Side-chain swaps in a minibinder designed against a Sphingomonas RNA ligase family protein

The target was a 2'-5' RNA ligase family protein from Sphingomonas.

Target sequence: MPTEPFHRLFFAVRPAAGVRRAIAGWRDSLGQTKGLVADDQLHLTAWLFDDRQDFPADAAARAQGAIADVPLASFRLVLDRLVGGAGSVVLVPSAVPPGLLALQGALDRALRAGGLQPRCTWDFRPHVTLLHGRHAVERDIPPIDWPVEELLLLDSIVGERRHETVARWPLG

Starting minibinder sequence: MKKKITYEQFKKLYKENRDEVIKFLQEKMGKKFFAYMDPQDIDELFEEMDEEEYDEYFEDLGEDVDLNELLDIFL

Folding the sequences together gives this model.
């Protein structure tokens, strides 16, 4: 797929070290060594832009301006299910917290009002991807309590497997 | 009988038409099947897939997905 590096801009929330370690523990328990999401790339995507060959500086600036006055409240997210499917294994919340829905809805409304559109093949469905691979697993897990206190705008440099932070907003 | 789209044909079509191929797969395989796979997850799955894995993956999906439709749509 990636014959040349390209840029994938997205909004996300990212777990702090303790939560990240708990999430990584579940990833590692699955016994797969290929296709793992690296510790520093574990995240929950809130809004996804189209891929671009060059860093989309204009879209990034427009996005920051569009959400400048959006109230951003912190919330608690509980990851309590392990779900495998067609090509990934994920952790998900069995109940999506109202604060996450409010954040994502406000973000989406503001970005669209600013003339931006999410990638047409993406729909918001809260999850944290652990790895890529086909697994027939679906079960409850001991809950991972994740206080979400920061929204990030990230640039994934696809082909180089790294995320660059474009901007961050503390949630209040 | 219809020709089966090959691994090389699929990879070429995907590389050249990512979102349209993803949309085709999402529509044919159903929302539940891809419930927690964002487009970037689908990209990563197919990037790491070799020819043997491709054959097994699409053979297991059964009769509801006819990848030969991609040849009609894009070629």

All structures were modelled, and the effects on binding are predictions that have not been tested by experiment.

The first candidate carried E47N, in the binder's third helix, where the glutamate only grazed the target's M1. The modelled interaction was essentially unchanged, and the starting sequence remained the working design. N47 made no lasting contact, which suggested that the charge here contributed little at this stage.

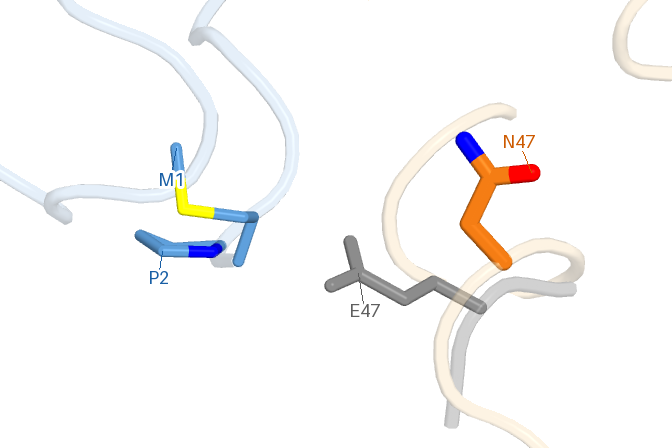
E47N beside target M1 and P2, with the old side chain in gray, the new one in orange and target residues in blue. Each close-up shows one of several predicted models, with close polar atoms joined by dashes; some don't hold up in repeat predictions, and the text doesn't count them.

Next came R18F/Y36W/P39I. R18, in the second helix, lay against target F6, near the like charge of R8. The loop residue Y36 rested on target V83, V90, V92, R125 and H127, and P39, opening the third helix, met target L48, R119, T121 and W122. The combination was computed to be strongly unfavorable. The binder could not be placed reliably; larger side chains may have crowded these sites, but no single swap could be blamed.

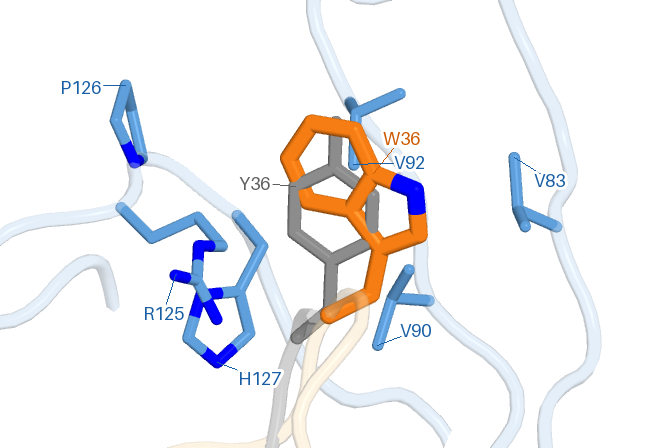
Y36W among target V83, V90, V92, R125 and H127.

I5L/E44D altered a loop residue with no regular target contact and a third-helix glutamate that touched target H132 and formed a salt bridge with R161. The modelled interaction became stronger, and the pair entered the working design. L5 stayed off the target, while D44 kept H132 and paired with R8 instead of R161. The shorter acid may have suited this basic patch better, although its effect was not separated from that of I5L.

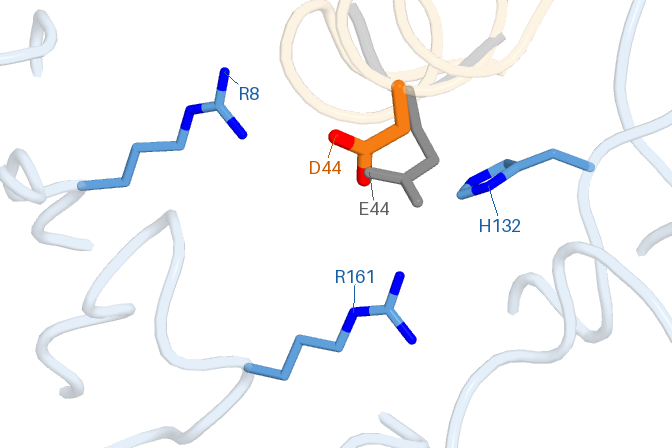
E44D with target R8, H132 and R161.

R18Y/D38N/D43L removed three charges. R18 sat near target R8, the loop residue D38 hydrogen-bonded to target T45 and W122, and D43, in the third helix, formed salt bridges with target R8 and R119. This candidate was computed to be highly unfavorable and yielded no dependable model of the complex. Losing acids beside the target's arginines was a plausible cause, though R18Y may have contributed.

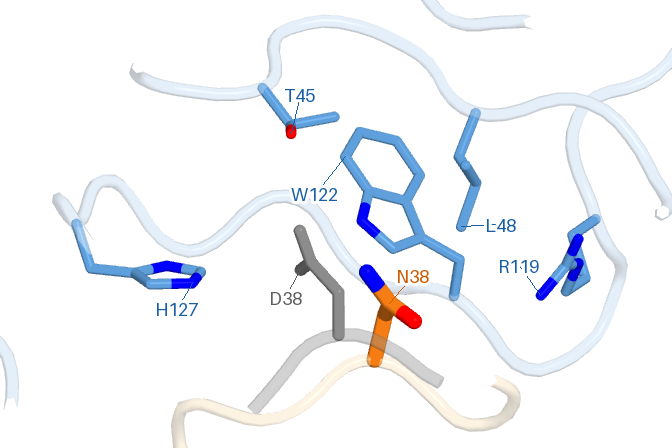
D38N near target T45, R119, W122 and H127.

F34N replaced a loop phenylalanine that made only glancing contact with target A86. The swap was computed to be favorable and was carried forward. N34 lay against target V83 and hydrogen-bonded to both the side chain and backbone of S88, while binder K32 gained a backbone hydrogen bond with target A86. A small amide apparently satisfied polar groups on this strand that the ring could not.

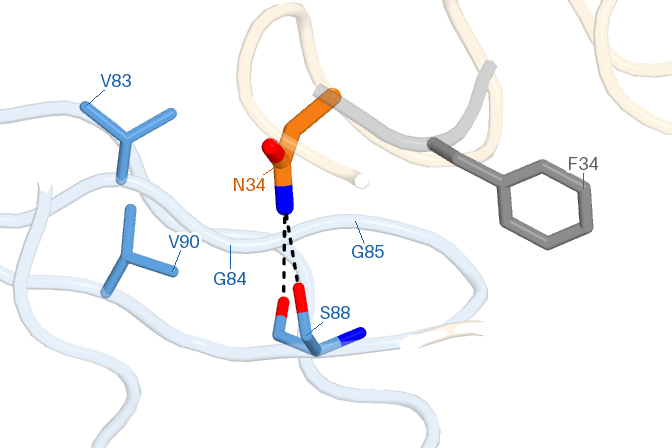
F34N near target V83, G85 and S88, with the old binder laid onto the new pose.

E47H returned to the third-helix glutamate, which now brushed target V158 and G159. The computed effect was about neutral, so E47 stayed. H47 hydrogen-bonded to target T3 and the backbone of M1, and touched P2 and G159. These additions brought no net benefit, perhaps because a chain end is mobile and costly to hold in place.

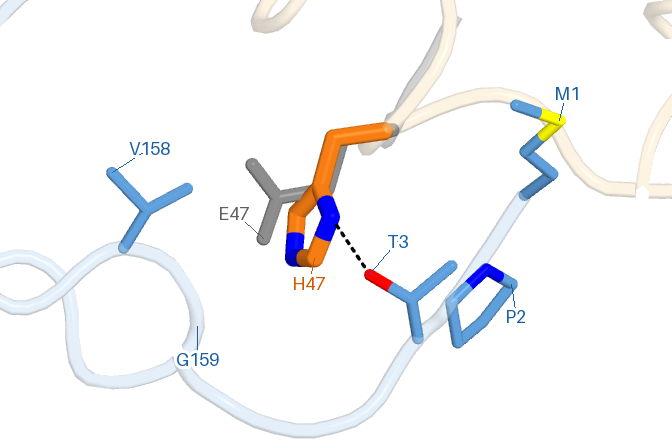
E47H with target M1, P2, T3, V158 and G159.

In Q26M/M37Y/D72E, the second-helix Q26 had hydrogen-bonded to the backbone of target T121, the loop residue M37 had covered target G87 and S88, and D72, in the fifth helix, had no regular partner. The modelled interaction grew stronger, and all three swaps joined the working design. Neither M26 nor E72 held a contact. Y37 still covered G87 and S88 and added a backbone hydrogen bond to target R125, while binder D38 gained one to target H127. A flat ring over glycine may have seated the loop better, but Y37 was never tested alone.

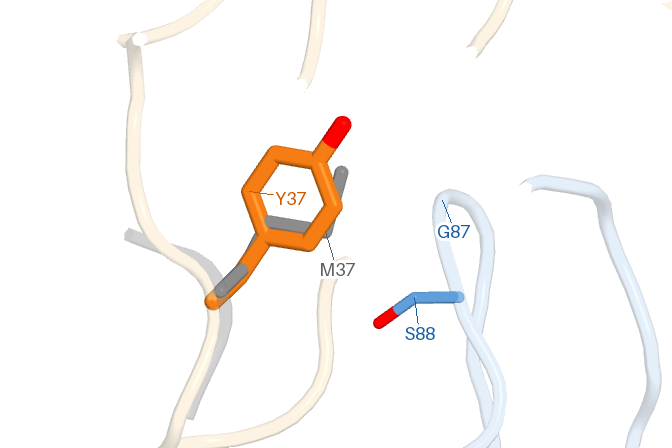
M37Y against target G87 and S88.

F33Y/E56Q changed a loop phenylalanine lying on target A86 and G87 and a fourth-helix glutamate at the fringe of target R134. The modelled interaction weakened sharply, and the pair was set aside. Y33 touched G85 and A86 instead, and Q56 made no lasting contact. The added hydroxyl may have displaced the ring, or the lost charge may have mattered near the arginine.

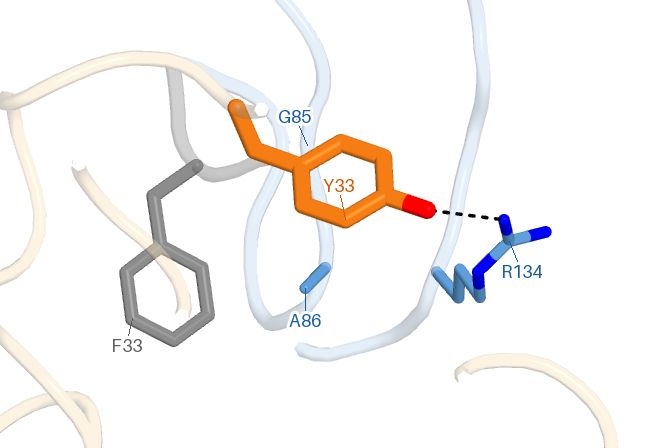
F33Y near target G85, A86 and R134, with the old binder laid onto the new pose.

D41G/L61N acted on a third-helix aspartate that rested against target H132 and a fourth-helix leucine that just reached target A86. The computed effect was very unfavorable, and the binder's placement became uncertain. Glycine removes a side chain and tends to loosen helices, while asparagine is a poor substitute for a hydrophobic residue, so either contact or fold could have suffered.

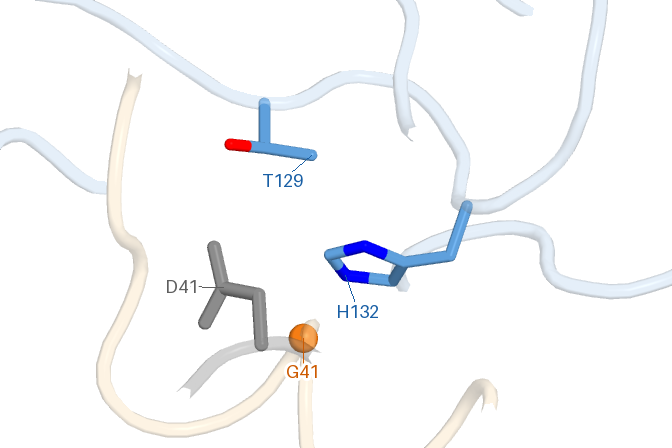
D41G beside target T129 and H132.

The next candidate was K15Q/E48H. K15, in the first helix, touched target T3. E48, in the loop after the third helix, formed a salt bridge with target R161 and hydrogen bonds with target K34 and the backbone of G35. A much weaker modelled interaction followed. Q15 only skimmed T3, and H48 held none of the glutamate's contacts, making the missing carboxylate the likelier cause.

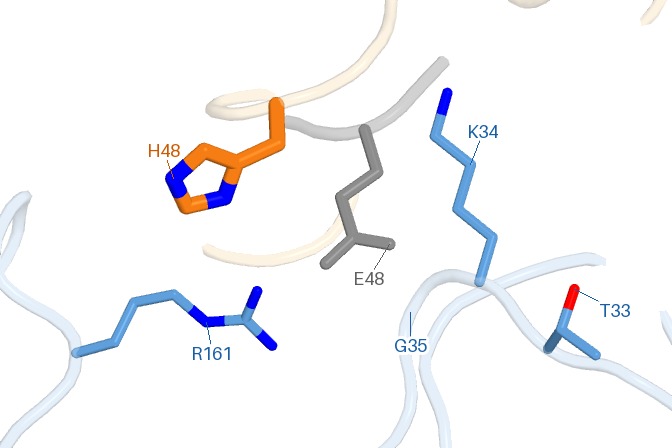
E48H with target K34, G35 and R161.

R18T/F33T/D44N combined three sites. R18 touched target F6 and now formed a salt bridge with D51, F33 covered target A86 and G87, and D44 met target H132. Together the swaps were computed to be strongly unfavorable. The binder shifted, with T18 scarcely reaching target R119, T33 losing contact and N44 staying on H132. The two threonines were probably too short to replace the original side chains, though neutralizing D44 could also have counted.

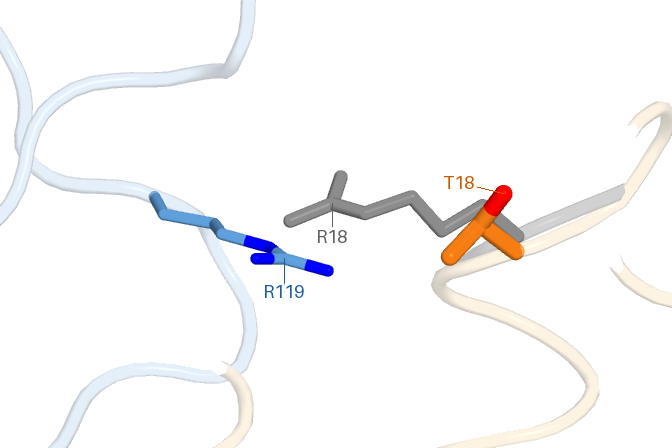
R18T near target R119, with the old binder laid onto the new pose.

P39V/E48D exchanged the proline, by now only lightly touching target T121 and R125, and shortened the acid that engaged target K34, G35 and R161. The modelled interaction became weaker, so neither swap was kept. V39 met target R119, T121 and W122, whereas D48 retained only the salt bridge to R161. Aspartate seemed to supply the charge without the reach, although replacing the proline may also have disturbed the neighboring loop.

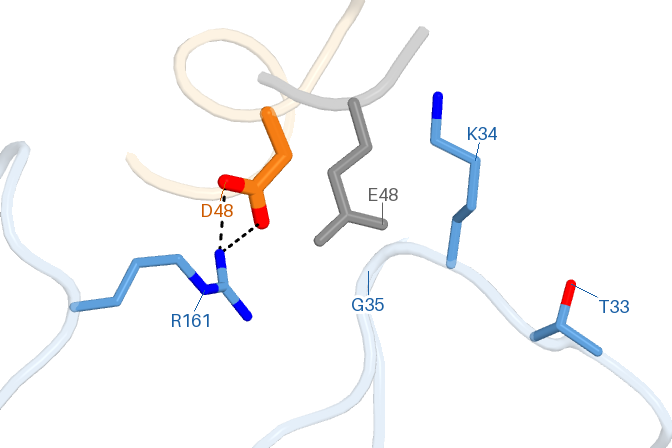
E48D with target K34, G35 and R161.

Y37S/L45M/E48V replaced the ring over target G87 and S88, a third-helix leucine on target G87 and G133, and the glutamate paired with target R161. This set was computed to be unfavorable by a wide margin. S37 kept only the backbone hydrogen bond to R125, and M45 lost G133. V48 stayed by target K34 and G35 but could form no salt bridge. Reduced packing and lost charge may both have contributed.

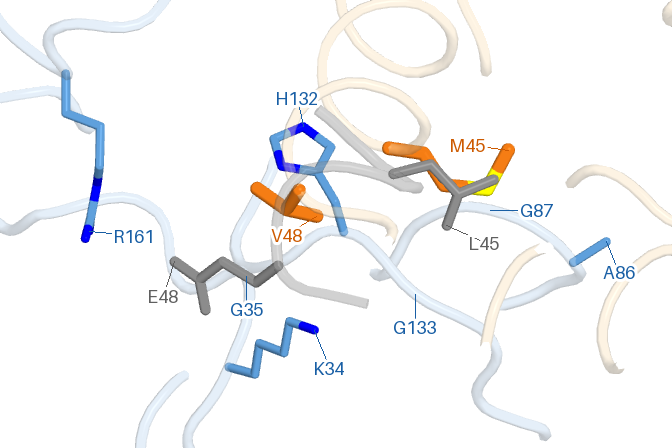
E48V and L45M near target K34, G35, G87, G133 and R161.

Q40D/D44E changed third-helix residues that touched target R8 and L48, and target H132, respectively. The modelled interaction became far weaker. D40 kept R8 but lost L48, E44 remained on H132, and binder L45 left its target glycines. The result fitted the earlier hint that aspartate suited position 44, but adding another acid to an already acidic helix could equally have been responsible.

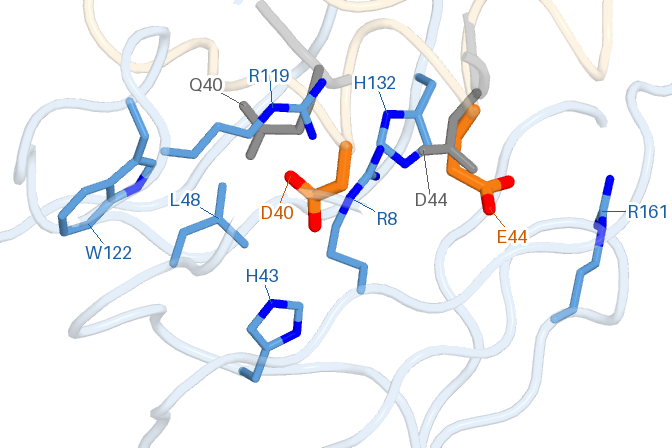
Q40D and D44E with target R8, L48, H132 and R161.

E48P changed only the loop glutamate that engaged target K34, G35 and R161. Its computed effect was strongly unfavorable. P48 held no steady contact with the target. Proline lacks the carboxylate and constrains the backbone, and this result, alongside the histidine, aspartate and valine candidates, suggested that the site needed both glutamate's charge and its length.

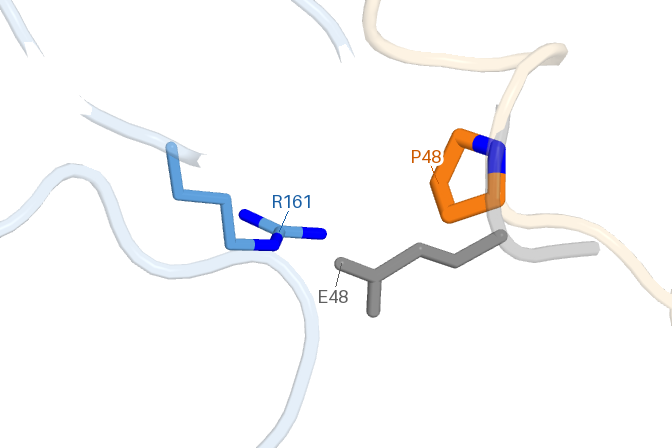
E48P near target R161, with the old binder laid onto the new pose.

F46Y added a hydroxyl to a third-helix ring that lay against target M1. The swap was computed to be unfavorable and was dropped. Y46 lost that contact, as did binder Y14. The more polar ring may have fitted poorly among these hydrophobic groups, though the contacts alone did not settle the cause.

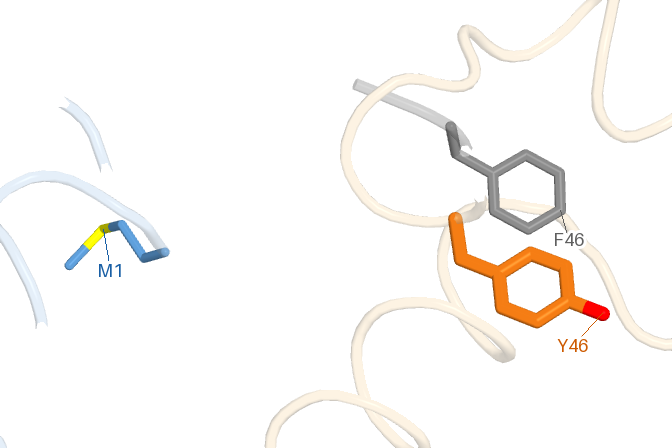
F46Y beside target M1.

D41R/E53R reversed the charges of the aspartate on target H132 and of a fourth-helix glutamate that formed a salt bridge with target K34. The modelled interaction weakened greatly, leaving no credible arrangement of the two proteins. Repulsion from this basic surface was a likely reason, although the swaps were not separated.

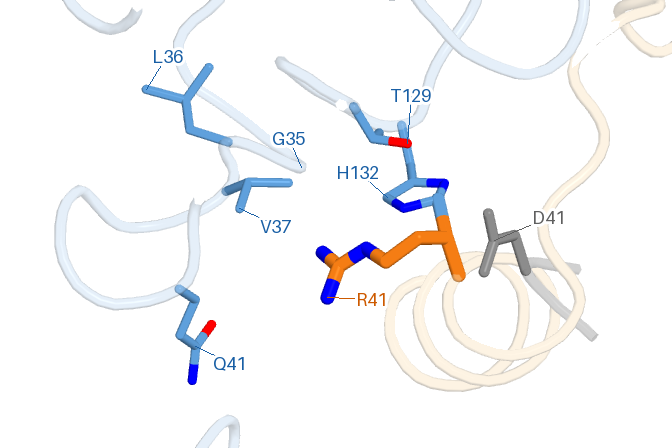
D41R near target G35, T129 and H132.

Y36R/P39L replaced the loop tyrosine seated on target V90, V92, R125 and H127 and the proline that grazed target T121 and R125. The pair was computed to be highly unfavorable, and the binder's position was again unresolved. Arginine would have brought positive charge beside the valines and R125, but, as with the earlier tryptophan, the proline had changed too.

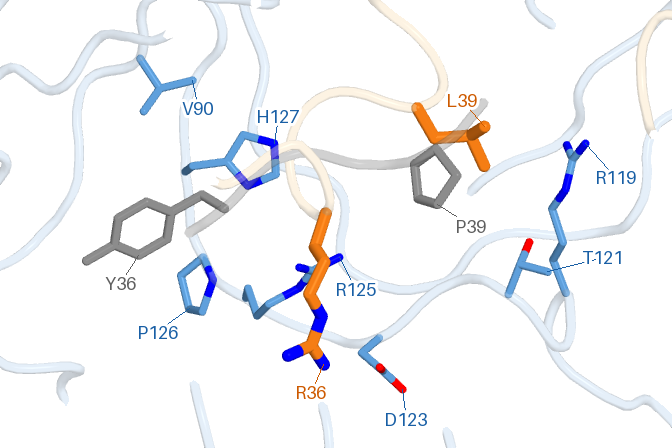
Y36R and P39L near target V90, T121, R125 and H127, with the variant laid onto the earlier design's pose.

The best design overall carried I5L/Q26M/F34N/M37Y/E44D/D72E. Its modelled interaction was much stronger than that of the starting design, and its interface was predicted with confidence.

Final sequence: MKKKLTYEQFKKLYKENRDEVIKFLMEKMGKKFNAYYDPQDIDDLFEEMDEEEYDEYFEDLGEDVDLNELLEIFL

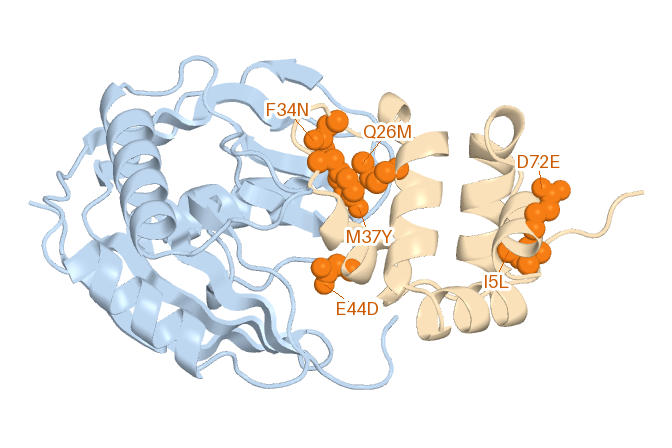
The final complex, with the target in pale blue, the binder in pale orange and the side chains that differ from the start as orange spheres.

The predictions favored a binder that combined a closely fitted loop with an acidic face. The clearest evidence, from single swaps, supported a small hydrogen-bonding amide at binder position 34 for target S88, glutamate at 48 for target K34, G35 and R161, and phenylalanine over tyrosine at 46, beside target M1. Position 47 tolerated both replacements tried in earlier working designs.

Combined swaps gave more tentative support to aromatic rings at binder positions 33 and 37 over the target's A86–S88 stretch, Y36 on target V90, V92, R125 and H127, and proline at 39. They also favored keeping binder R18 by target D51, Q40 by target L48 and L45 on the target's glycines, with binder acids D38, D41, D43, D44 and E53 facing the target's arginines, histidines and K34. The changes to avoid, on these predictions, were neutralizing or reversing those acids, shortening E48, and altering Y36 and P39 together.